# Designing a minibinder against uroporphyrin-III methyltransferase

This site on bacterial uroporphyrin-III methyltransferase mixes positively charged lysines and arginines with histidines and nonpolar leucine and tryptophan side chains, many of them on loops. A binder has to cover the greasy surfaces without stripping water from charges that it cannot pair.

Target sequence: MRVVKIHDLRSGDVAAGDGRTILVDRLWPRGVAKDSVDLDDWFKEVAPSPDLRKWFGHDPDRFDEFADRYRHELDERAAAINRPDSATGDRSSDDDDSETDELAELLAAAADATVAKPLYLAYAAKDRDHNHALVLAAWLRNEID

Starting binder, a helical protein of 89 residues: SSLIKRLISLFASILKKYDKDQYKQYEEFVKEIEGMSQEEKDEEVYFYINDYLYNSHDDPDYYEDSEEEKEEWRELNRLFKEEKEKRNQ

Modelled complex:
């Protein structure tokens, strides 16, 4: 699993090869036409919550606390994935609504990744050292360990 | 009077001209917040602009913009910095 700035993929400075590339930002990145980059998926719902992003404001002095709070959000979302259906008598023969959980799909992609076909997490943030994609990558490694 | 109004107006203009994919996303976002007060909407758009400017390449030459386009980006950044400084006072 590797973290890559999406603009490096667009310019060709980085080639994903046979890997799977997933954009993990909430917003589509500036100046990147959707047909100018070869993304496999855009999982915007795995990004930090709106309130957490507003609080963080991309301030490097807040990054350590941001990382702790984002990991906590991810832990809570992951715990919710495996909750059983209500036992109150709901007749649900279809689970189609649950199949769109982007964090569940990202966890599956991380578990399926190999050295020959790695998972790339694409991000757009200017700060290559203080961004949510680094936190998410480390979290995924621990979850699939 | 309204630095935030000038900032929002210029931002929408720049997206419509130079970043059509983002403009579509921005229009959807504006619809989602349509029920908020005007003050709340301005706040939401301010943070949208902050994220957009932050989610860009760190080398300004990456974009290969025309001189006219570069001037519009410079003005947007100037208005955003001025608004940000006003909020931190």
């Amino acid at each position: 699993m590797r973290v890559v700035k999406i603009h490096d993929l667009r310019s060709g400075d980085v080639a994903a090869g046979d890997g799977r590339t997933i954009l993990v930002d909430r917003l589509w990145p500036r100046g990147v036409a959707k047909d100018s980059v070869d993304l496999d998926d855009w999982f915007k719902e795995v990004a930090p919550s709106p309130d957490l992003r507003k609080w963080f404001g991309h301030d490097p002095d807040r990054f350590d606390e941001f990382a702790d709070r984002y990991r906590h959000e991810l832990d809570e979302r992951a715990a919710a994935i495996n909750r059983p259906d209500s036992a109150t008598g709901d007749r649900s023969s279809d689970d189609d609504d649950s199949e769109t959980d982007e964090l569940a799909e990202l966890l599956a992609a991380a578990a399926d990744a190999t050295v020959a076909k790695p998972l790339y997490l694409a991000y757009a943030a200017k700060d290559r050292d203080h961004n949510h994609a680094l936190v998410l990558a480390a979290w995924l490694r621990n979850e699939i360990d | 009077s309204s630095l935030i109004k000038r900032l929002i107006s210029l931002f929408a203009s720049i997206l419509k001209k130079y970043d059509k994919d983002q403009y579509k996303q921005y229009e959807e976002f504006v619809k989602e917040i349509e029920g908020m007060s005007q003050e709340e909407k301005d706040e939401e758009v301010y943070f949208y602009i902050n994220d957009y400017l932050y989610n860009s390449h760190d080398d300004p030459d990456y974009y290969e913009d025309s001189e006219e386009e570069k001037e519009e980006w410079r003005e947007l950044n100037r208005l955003f910095k001025e608004e940000k400084e006003k909020r931190n006072q």

All structures and binding changes described here are a computational model's predictions, not experimental observations. Each candidate alters the parent sequence, meaning the best binder so far, and every changed residue belongs to the binder.

## Candidate 1

Problem: Asp21 in helix 2 grazes target Lys34, while loop residue Tyr62 rests on target His7 and Arg10, hydrogen bonding to the latter. What does glutamate in place of each do?

Solution: The pair is predicted to be neutral, and the parent sequence stays. Glu21 forms a salt bridge with Lys34, but Glu62 hardly reaches Arg10, so a gain may cancel a loss.

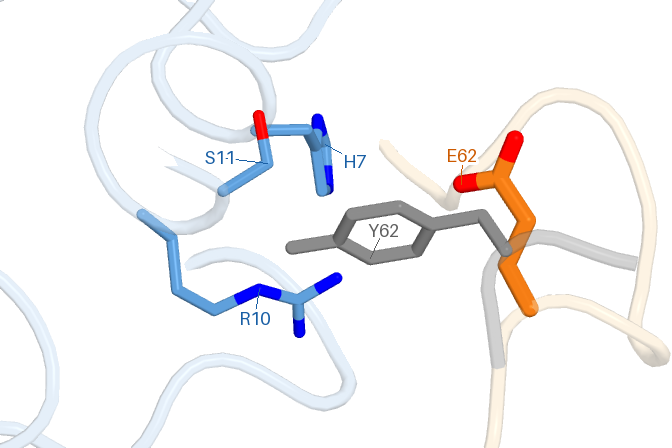
Glutamate in place of Tyr62 near target His7 and Arg10, with the old side chain gray, the new one orange and target residues blue. Here and below, any dashes link polar atoms that lie close in one sampled model; some don't hold up in repeat predictions, and the text doesn't count them.

## Candidate 2

Problem: In helix 3, Asp51 salt-bridges target Arg53 and hydrogen bonds to target His58. Tyr54 lies against target His58 and Ala125, its backbone bonded to that of Lys126. What follows from phenylalanine in place of Asp51 and valine in place of Tyr54?

Solution: Predicted affinity is about the same, and neither change is kept. Phe51 meets target Leu27 and Arg53, perhaps replacing polar bonds with packing. Val54 retains His58 and the backbone bond.

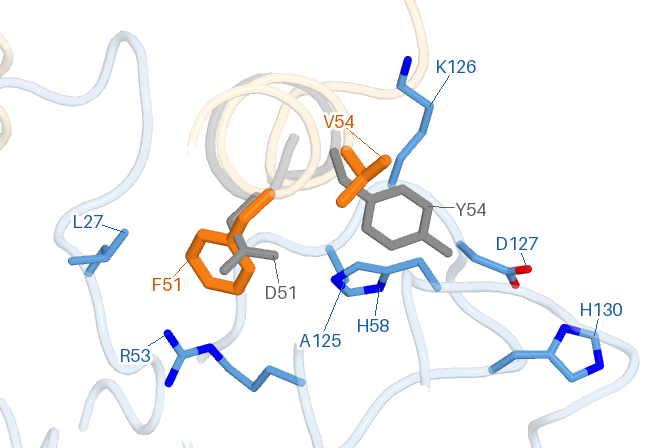
Phenylalanine in place of Asp51 and valine in place of Tyr54, near target Arg53 and His58.

## Candidate 3

Problem: Glu44 in helix 3 pairs with target Lys54, and Tyr62 contacts target His7 and Arg10. How do aspartate in place of Glu44 and phenylalanine in place of Tyr62 fare?

Solution: The candidate scores level with the parent sequence, which stands. Asp44 preserves the salt bridge and Phe62 the packing, suggesting that tyrosine's hydrogen bond is dispensable.

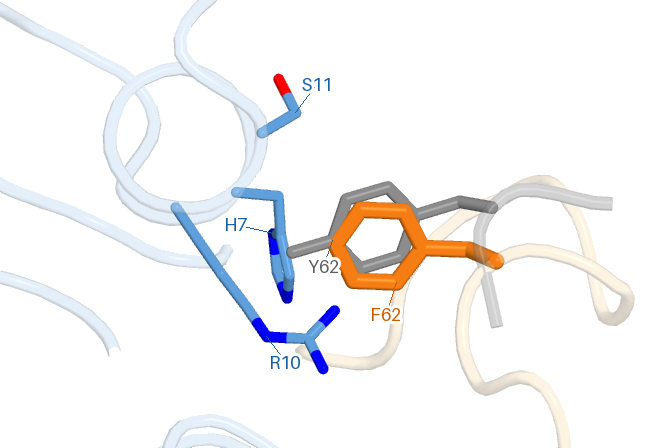
Phenylalanine in place of Tyr62, beside target His7 and Arg10.

## Candidate 4

Problem: Asp51 bonds with target Arg53 and His58, and Tyr54 touches target His58, Ala125 and Lys126. What about tryptophan in place of Asp51 and phenylalanine in place of Tyr54?

Solution: These changes are predicted to be neutral and are dropped. Trp51 spreads over target Leu27, Arg53 and His58, while Phe54 keeps tyrosine's contacts and adds target Asp127. There seems to be room for bulk, but little reward.

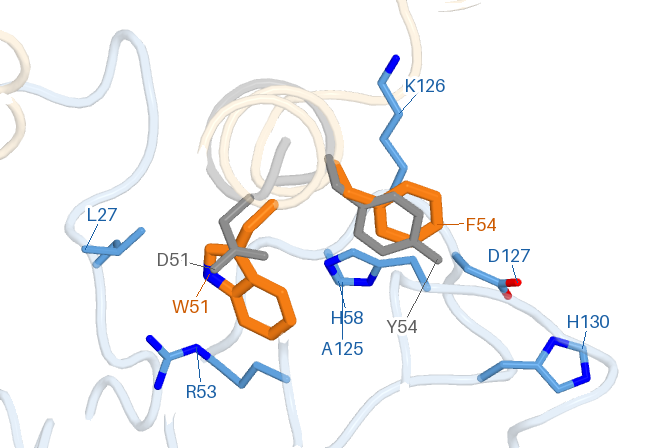
Tryptophan in place of Asp51 and phenylalanine in place of Tyr54, near target Leu27, Arg53 and His58.

## Candidate 5

Problem: Phe47 in helix 3 leans on target Lys54, loop residue His57 on target His7, and Tyr62 on His7 and Arg10. What happens with glutamate in place of Phe47, asparagine in place of His57 and aspartate in place of Tyr62?

Solution: The result is a poorer predicted binder and is discarded. Glu47 salt-bridges Lys54, but Asn57 and Asp62 scarcely touch the target, and neighbouring hydrogen bonds disappear. Uncovering His7 may contribute, though no change is isolated.

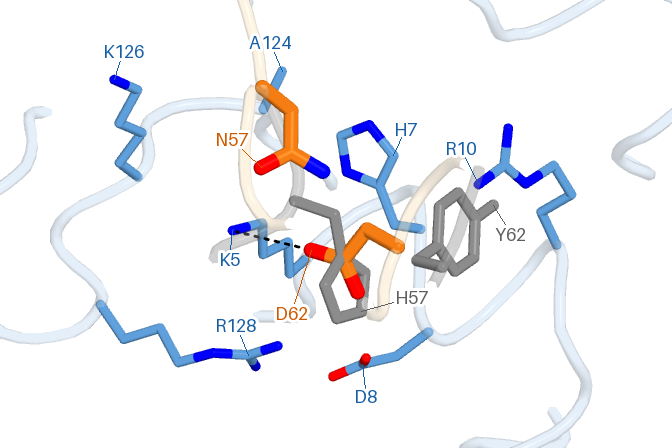
Asparagine in place of His57 and aspartate in place of Tyr62, near target His7, Arg10 and Lys126.

## Candidate 6

Problem: Glu44 pairs with target Lys54, and Tyr54 sits against target His58 and Ala125. What is the effect of methionine in place of Glu44 and valine in place of Tyr54?

Solution: Predicted affinity decreases, so the parent sequence remains. The model cannot place this binder reliably, leaving its contacts unknown. Since candidate 2 tolerates Val54, the lost charge at position 44 is the likelier cause.

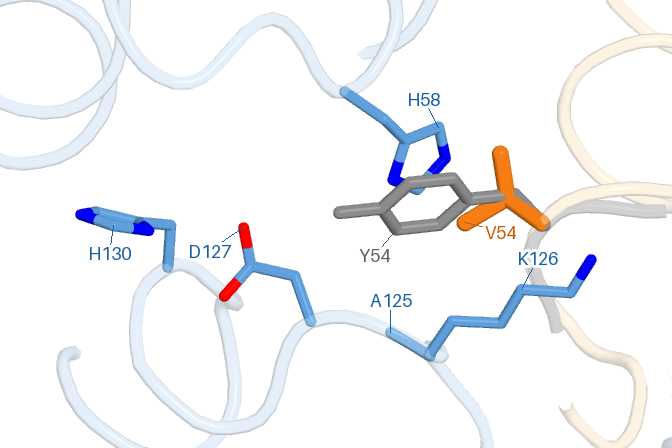
Valine in place of Tyr54, with target His58, Ala125 and Lys126.

## Candidate 7

Problem: Phe47 touches target Lys54, Asp51 bonds with target Arg53 and His58, and the binder's loop residue Asp58 brushes target Lys126. How does the binder respond to glutamate in place of both Phe47 and Asp51, plus arginine in place of Asp58?

Solution: It is less likely to bind, by the model, and is set aside. No dependable arrangement emerges to explain why. Losing the ring at 47, as in candidate 5, or bringing positive charge near Lys126 could be responsible.

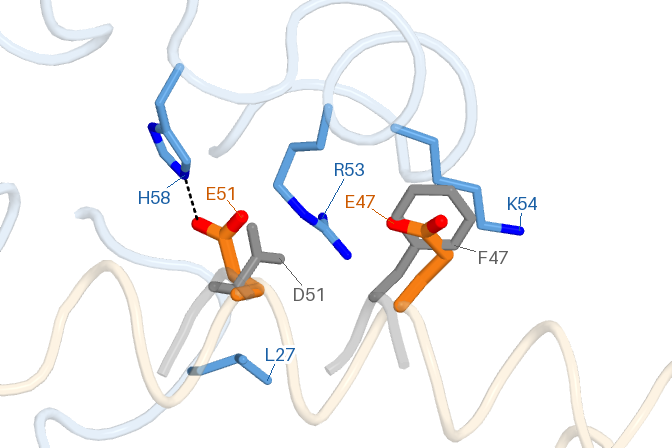
Glutamate in place of Phe47 and Asp51, with target Arg53, Lys54 and His58.

## Candidate 8

Problem: Tyr54 contacts target His58, Ala125 and Lys126, while loop residue Tyr63 covers target Arg30 and Gly31. What comes of valine in place of Tyr54 and phenylalanine in place of Tyr63?

Solution: Predicted affinity holds steady, and the parent sequence is retained. Val54 keeps His58 and the backbone bond to Lys126, and Phe63 covers the same residues as before. Neither hydroxyl appears essential.

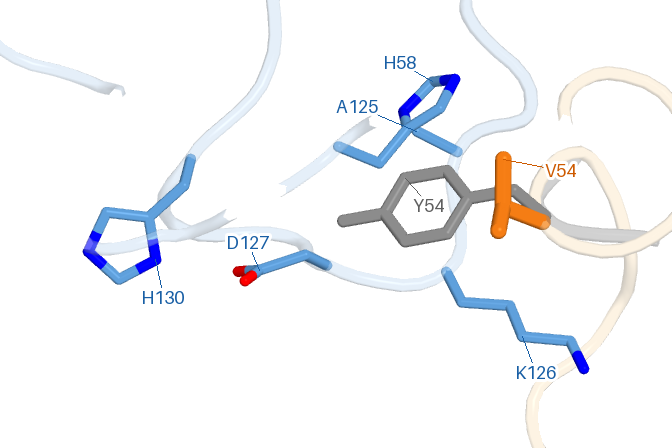
Valine in place of Tyr54, near target His58, Ala125 and Lys126.

## Candidate 9

Problem: Loop residue Asp19 skims target Arg30 and Gly31, and Asp51 engages target Arg53 and His58. What do lysine in place of Asp19 and glutamate in place of Asp51 do?

Solution: Together they are predicted to be neutral and are not adopted. Lys19 finds no lasting partner. Glu51 reaches target Leu27 and bonds to His58 but lacks the Arg53 salt bridge, possibly an even trade.

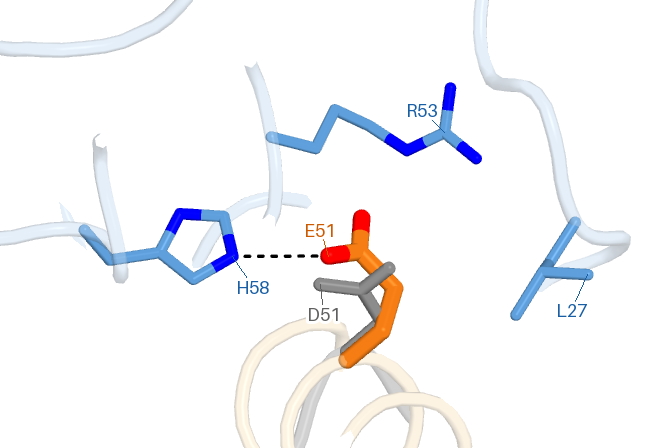
Glutamate in place of Asp51, among target Leu27, Arg53 and His58.

## Candidate 10

Problem: Asp21 lightly touches target Lys34, and Asp51 bonds with target Arg53 and His58. How does glutamate in place of each fare?

Solution: This is a better predicted binder and becomes the parent sequence. Glu51 keeps both bonds, while Glu21 has no stable contact. Binder Gln25 gains target Trp42 and binder Asn55 bonds to target His7, although Tyr54 and Tyr62 lose hydrogen bonds. The longer acids may shift how the binder sits, but neither earns the credit alone.

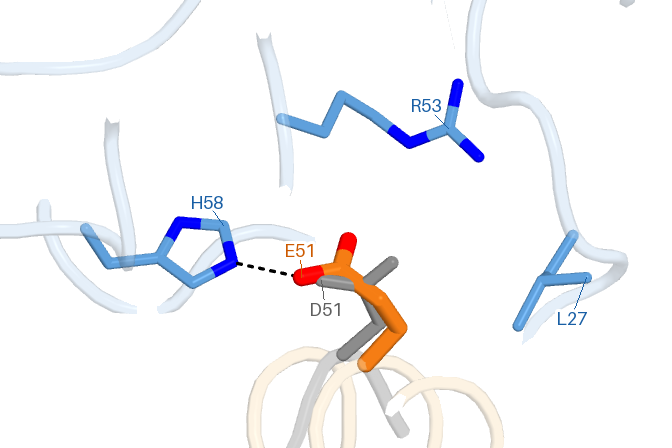
Glutamate in place of Asp51, beside target Leu27, Arg53 and His58.

## Candidate 11

Problem: Glu44 salt-bridges target Lys54, and Glu51 holds target Arg53 and His58. What follows from glutamine in place of Glu44 and aspartate in place of Glu51?

Solution: Predicted affinity decreases sharply, and both changes are rejected. Asp51 keeps those partners, but Gln44 loses steady contact with the target. As in candidate 6, neutralizing position 44 looks costly, though undoing Glu51 may add to the loss.

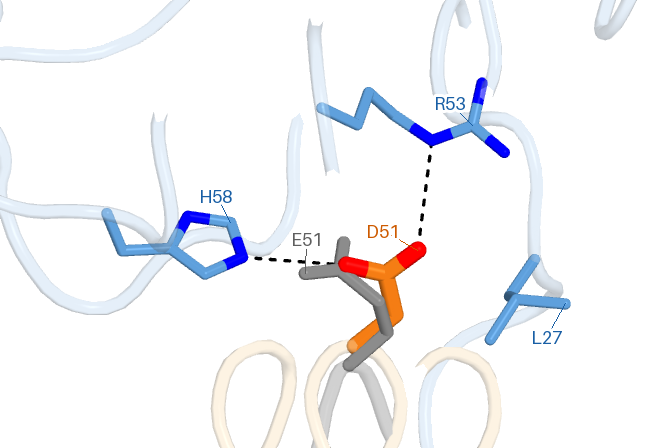
Aspartate in place of Glu51, near target Leu27, Arg53 and His58.

## Candidate 12

Problem: Asp19 grazes target Arg30 and Gly31, Gln22 in helix 2 brushes target Leu27 and Trp28, and the binder's loop residue Glu64 has no regular partner. What happens with glutamate in place of Asp19, methionine in place of Gln22 and aspartate in place of Glu64?

Solution: The candidate scores above the parent sequence, and all three changes carry forward. Glu19 lies against Arg30 and salt-bridges target Lys34, Met22 settles on Trp28 and Arg30, and Asp64 stays unengaged. Fuller coverage of this target loop plausibly explains the joint gain.

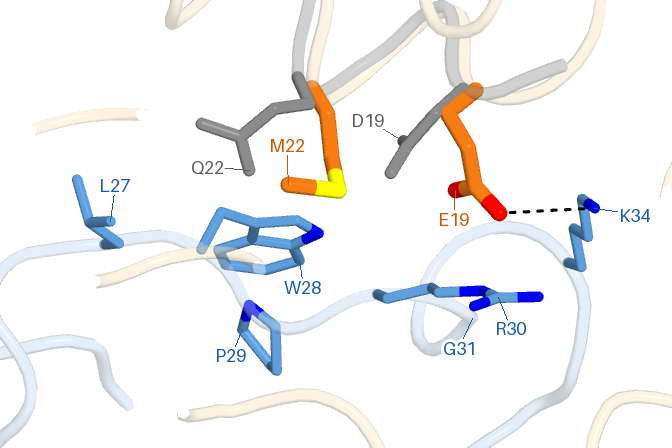
Glutamate in place of Asp19 and methionine in place of Gln22, near target Trp28, Arg30 and Lys34.

## Candidate 13

Problem: Tyr52 in helix 3 rests on target Arg30, Tyr54 contacts target His58 and Ala125 through Asp127, and His57 meets target His7. What about lysine in place of Tyr52, arginine in place of Tyr54 and asparagine in place of His57?

Solution: The set is predicted to be deleterious and is dropped. Lys52 bonds to the target backbone at Trp28, and Arg54 at Gly57 and His58, but contacts with His7 fall away. That loss, or extra positive charge facing a basic surface, may outweigh the new bonds.

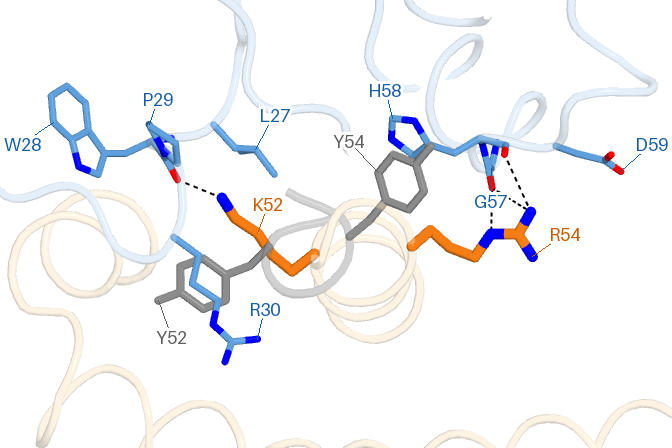
Lysine in place of Tyr52 and arginine in place of Tyr54, near target Trp28, Arg30 and His58.

## Candidate 14

Problem: Phe47 lies along target Lys54, and His57 against target His7. What is the effect of tyrosine in place of Phe47 and methionine in place of His57?

Solution: The candidate is about as likely to bind, by the model, so the parent sequence stays. Tyr47 keeps Lys54, while Met57 turns to target Lys126, perhaps compensating for leaving His7.

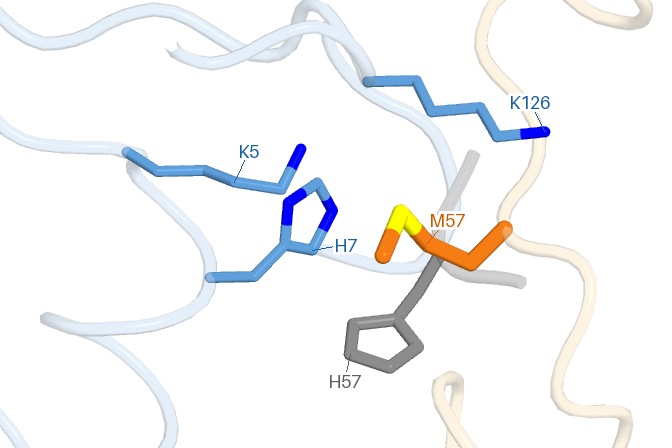
Methionine in place of His57, with target Lys5, His7 and Lys126.

## Candidate 15

Problem: Glu21 now touches target Ala33. Gln25 in helix 2 contacts target Leu27 and Trp42 and hydrogen bonds to the Trp28 backbone. How do glutamine in place of Glu21 and lysine in place of Gln25 fare?

Solution: This candidate scores below the parent sequence and is not kept. Gln21 only skims Trp28, and Lys25 retains just Trp42. The missing backbone bond and a more positive charge are both plausible causes.

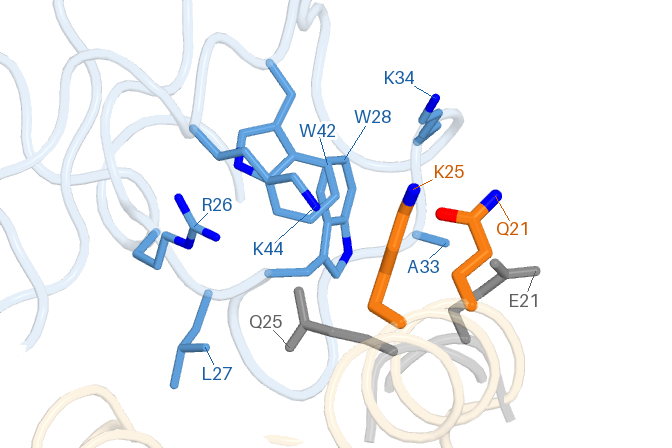
Glutamine in place of Glu21 and lysine in place of Gln25, near target Trp28, Ala33 and Trp42.

## Candidate 16

Problem: Met22 covers target Trp28 and Arg30, and Tyr54 contacts target His58 and Ala125 through Asp127. What comes of arginine in place of Met22 and threonine in place of Tyr54?

Solution: Predicted affinity is essentially unchanged, and neither is adopted. Arg22 keeps Trp28, while Thr54 keeps His58 and bonds backbone to backbone with target Lys126. New bonds from binder Ser56 may offset losses such as binder Asp58's salt bridge to Lys126.

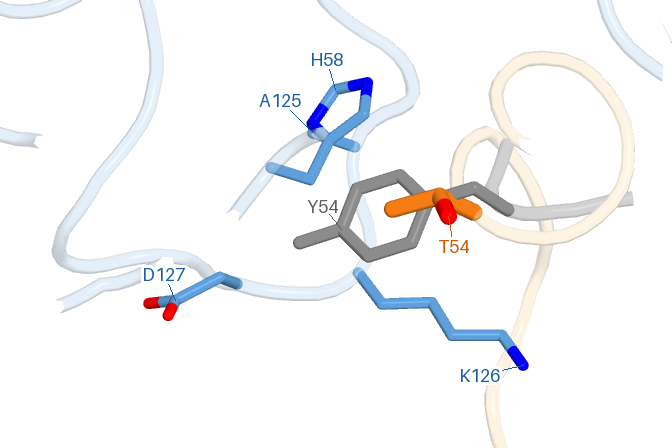
Threonine in place of Tyr54, beside target His58, Ala125 and Lys126.

## Candidate 17

Problem: Gln25 touches target Leu27 and Trp42 and bonds to the Trp28 backbone, while Phe47 rests on target Lys54. What do asparagine in place of Gln25 and tyrosine in place of Phe47 do?

Solution: Predicted affinity increases, making this the parent sequence. Asn25 keeps the backbone bond and nestles against both tryptophans, and Tyr47 stays on Lys54. Binder Met22 and Tyr52 gain target Pro29 and Leu27 respectively, while Tyr54 loses contacts. Tyr47 also appears in the neutral candidate 14, which hints at a closer fit from the shorter amide without proving it.

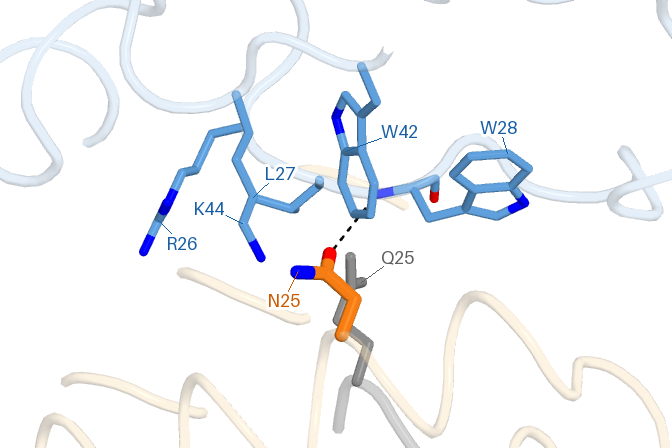
Asparagine in place of Gln25, among target Leu27, Trp28 and Trp42.

## Candidate 18

Problem: Glu21 now lies against target Trp28 and Lys34, and Met22 spans target Trp28, Pro29 and Arg30. What happens with tyrosine in place of Glu21 and glutamate in place of Met22?

Solution: The pair gives a poorer predicted binder and is discarded. Tyr21 reaches target Trp28 and Trp42, but Glu22 holds only Trp28, and binder Glu51 loses its bridge to target Arg53. Arg22 also holds only Trp28 in the neutral candidate 16, so reduced packing alone seems insufficient; an acid at 22 or a ring at 21 may disturb the fit.

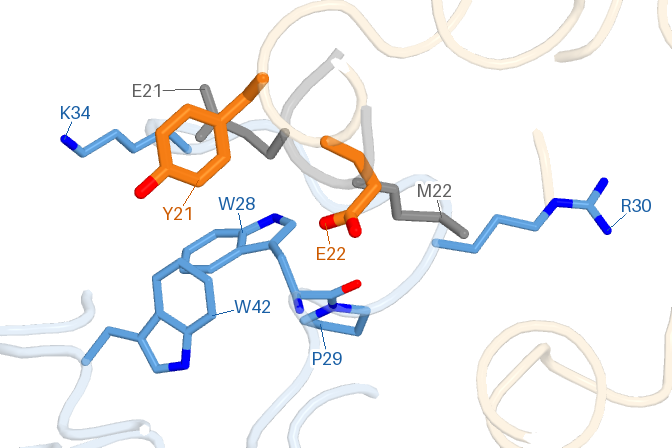
Tyrosine in place of Glu21 and glutamate in place of Met22, near target Trp28, Arg30 and Trp42.

## Candidate 19

Problem: Neither Glu27 in helix 2 nor Glu85 in helix 4 consistently touches the target. What follows from leucine in place of Glu27 and lysine in place of Glu85?

Solution: The changes are predicted to be neutral and are left out. Neither new side chain engages the target, which probably explains the result.

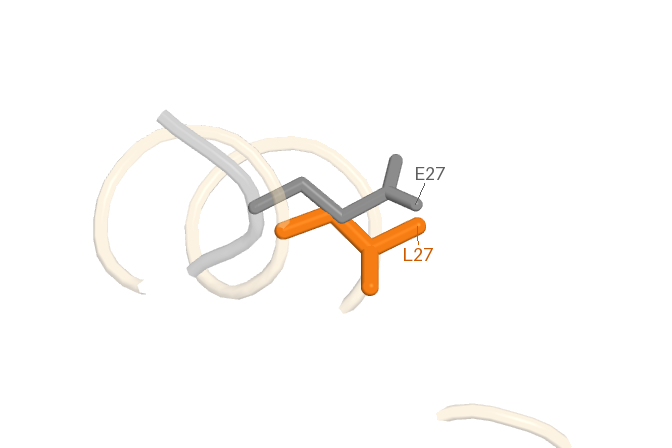
Leucine in place of Glu27, with no target residue near enough to draw.

## What this target wants from a binder

Candidate 17 is the best overall and a far better predicted binder than the start, with a confidently modelled interface. It carries Glu19, Glu21, Met22, Asn25, Tyr47, Glu51 and Asp64.

Final sequence: SSLIKRLISLFASILKKYEKEMYKNYEEFVKEIEGMSQEEKDEEVYYYINEYLYNSHDDPDYYDDSEEEKEEWRELNRLFKEEKEKRNQ

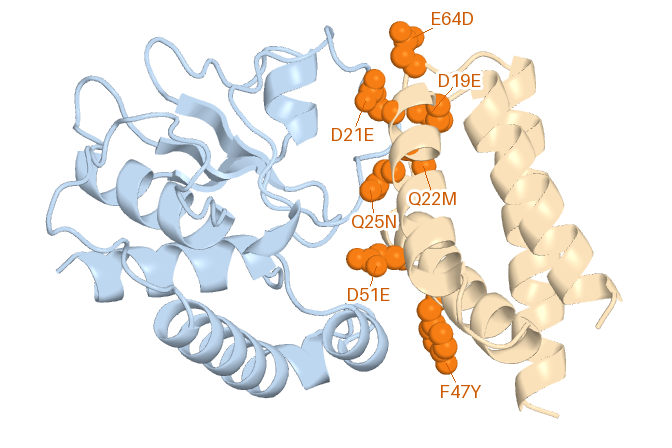
The final complex, with the target pale blue, the binder pale orange and side chains that differ from the start as orange spheres.

The predictions favor acids placed opposite the target's positive charges. The clearest case is binder position 44, where glutamate or aspartate pairs with target Lys54. In the final model, binder Glu28, Glu32, Glu51, Asp58 and Asp65 also pair with target Lys44, Arg26, Arg53, Lys126 and Arg30 respectively, although position 51 tolerates aromatic rings in early candidates.

They also favor close coverage of the target loop from Leu27 to Lys34. The binder supplies glutamates at 19 and 21, a flexible nonpolar methionine at 22, a short amide at 25 that bonds to the target backbone, and aromatic rings at 48, 52, 63 and 73. Rings at binder positions 47 and 62 suit target Lys54 and His7, while binder position 54 accepts aromatic or small branched side chains against target His58.

Because the changes come in groups, the cautions are inferences. The predictions disfavor neutralizing binder position 44, putting glutamate at 47, combining tyrosine at 21 with glutamate at 22, removing much of the contact with target His7, and adding positive charge at binder positions 25, 52, 54 or 58.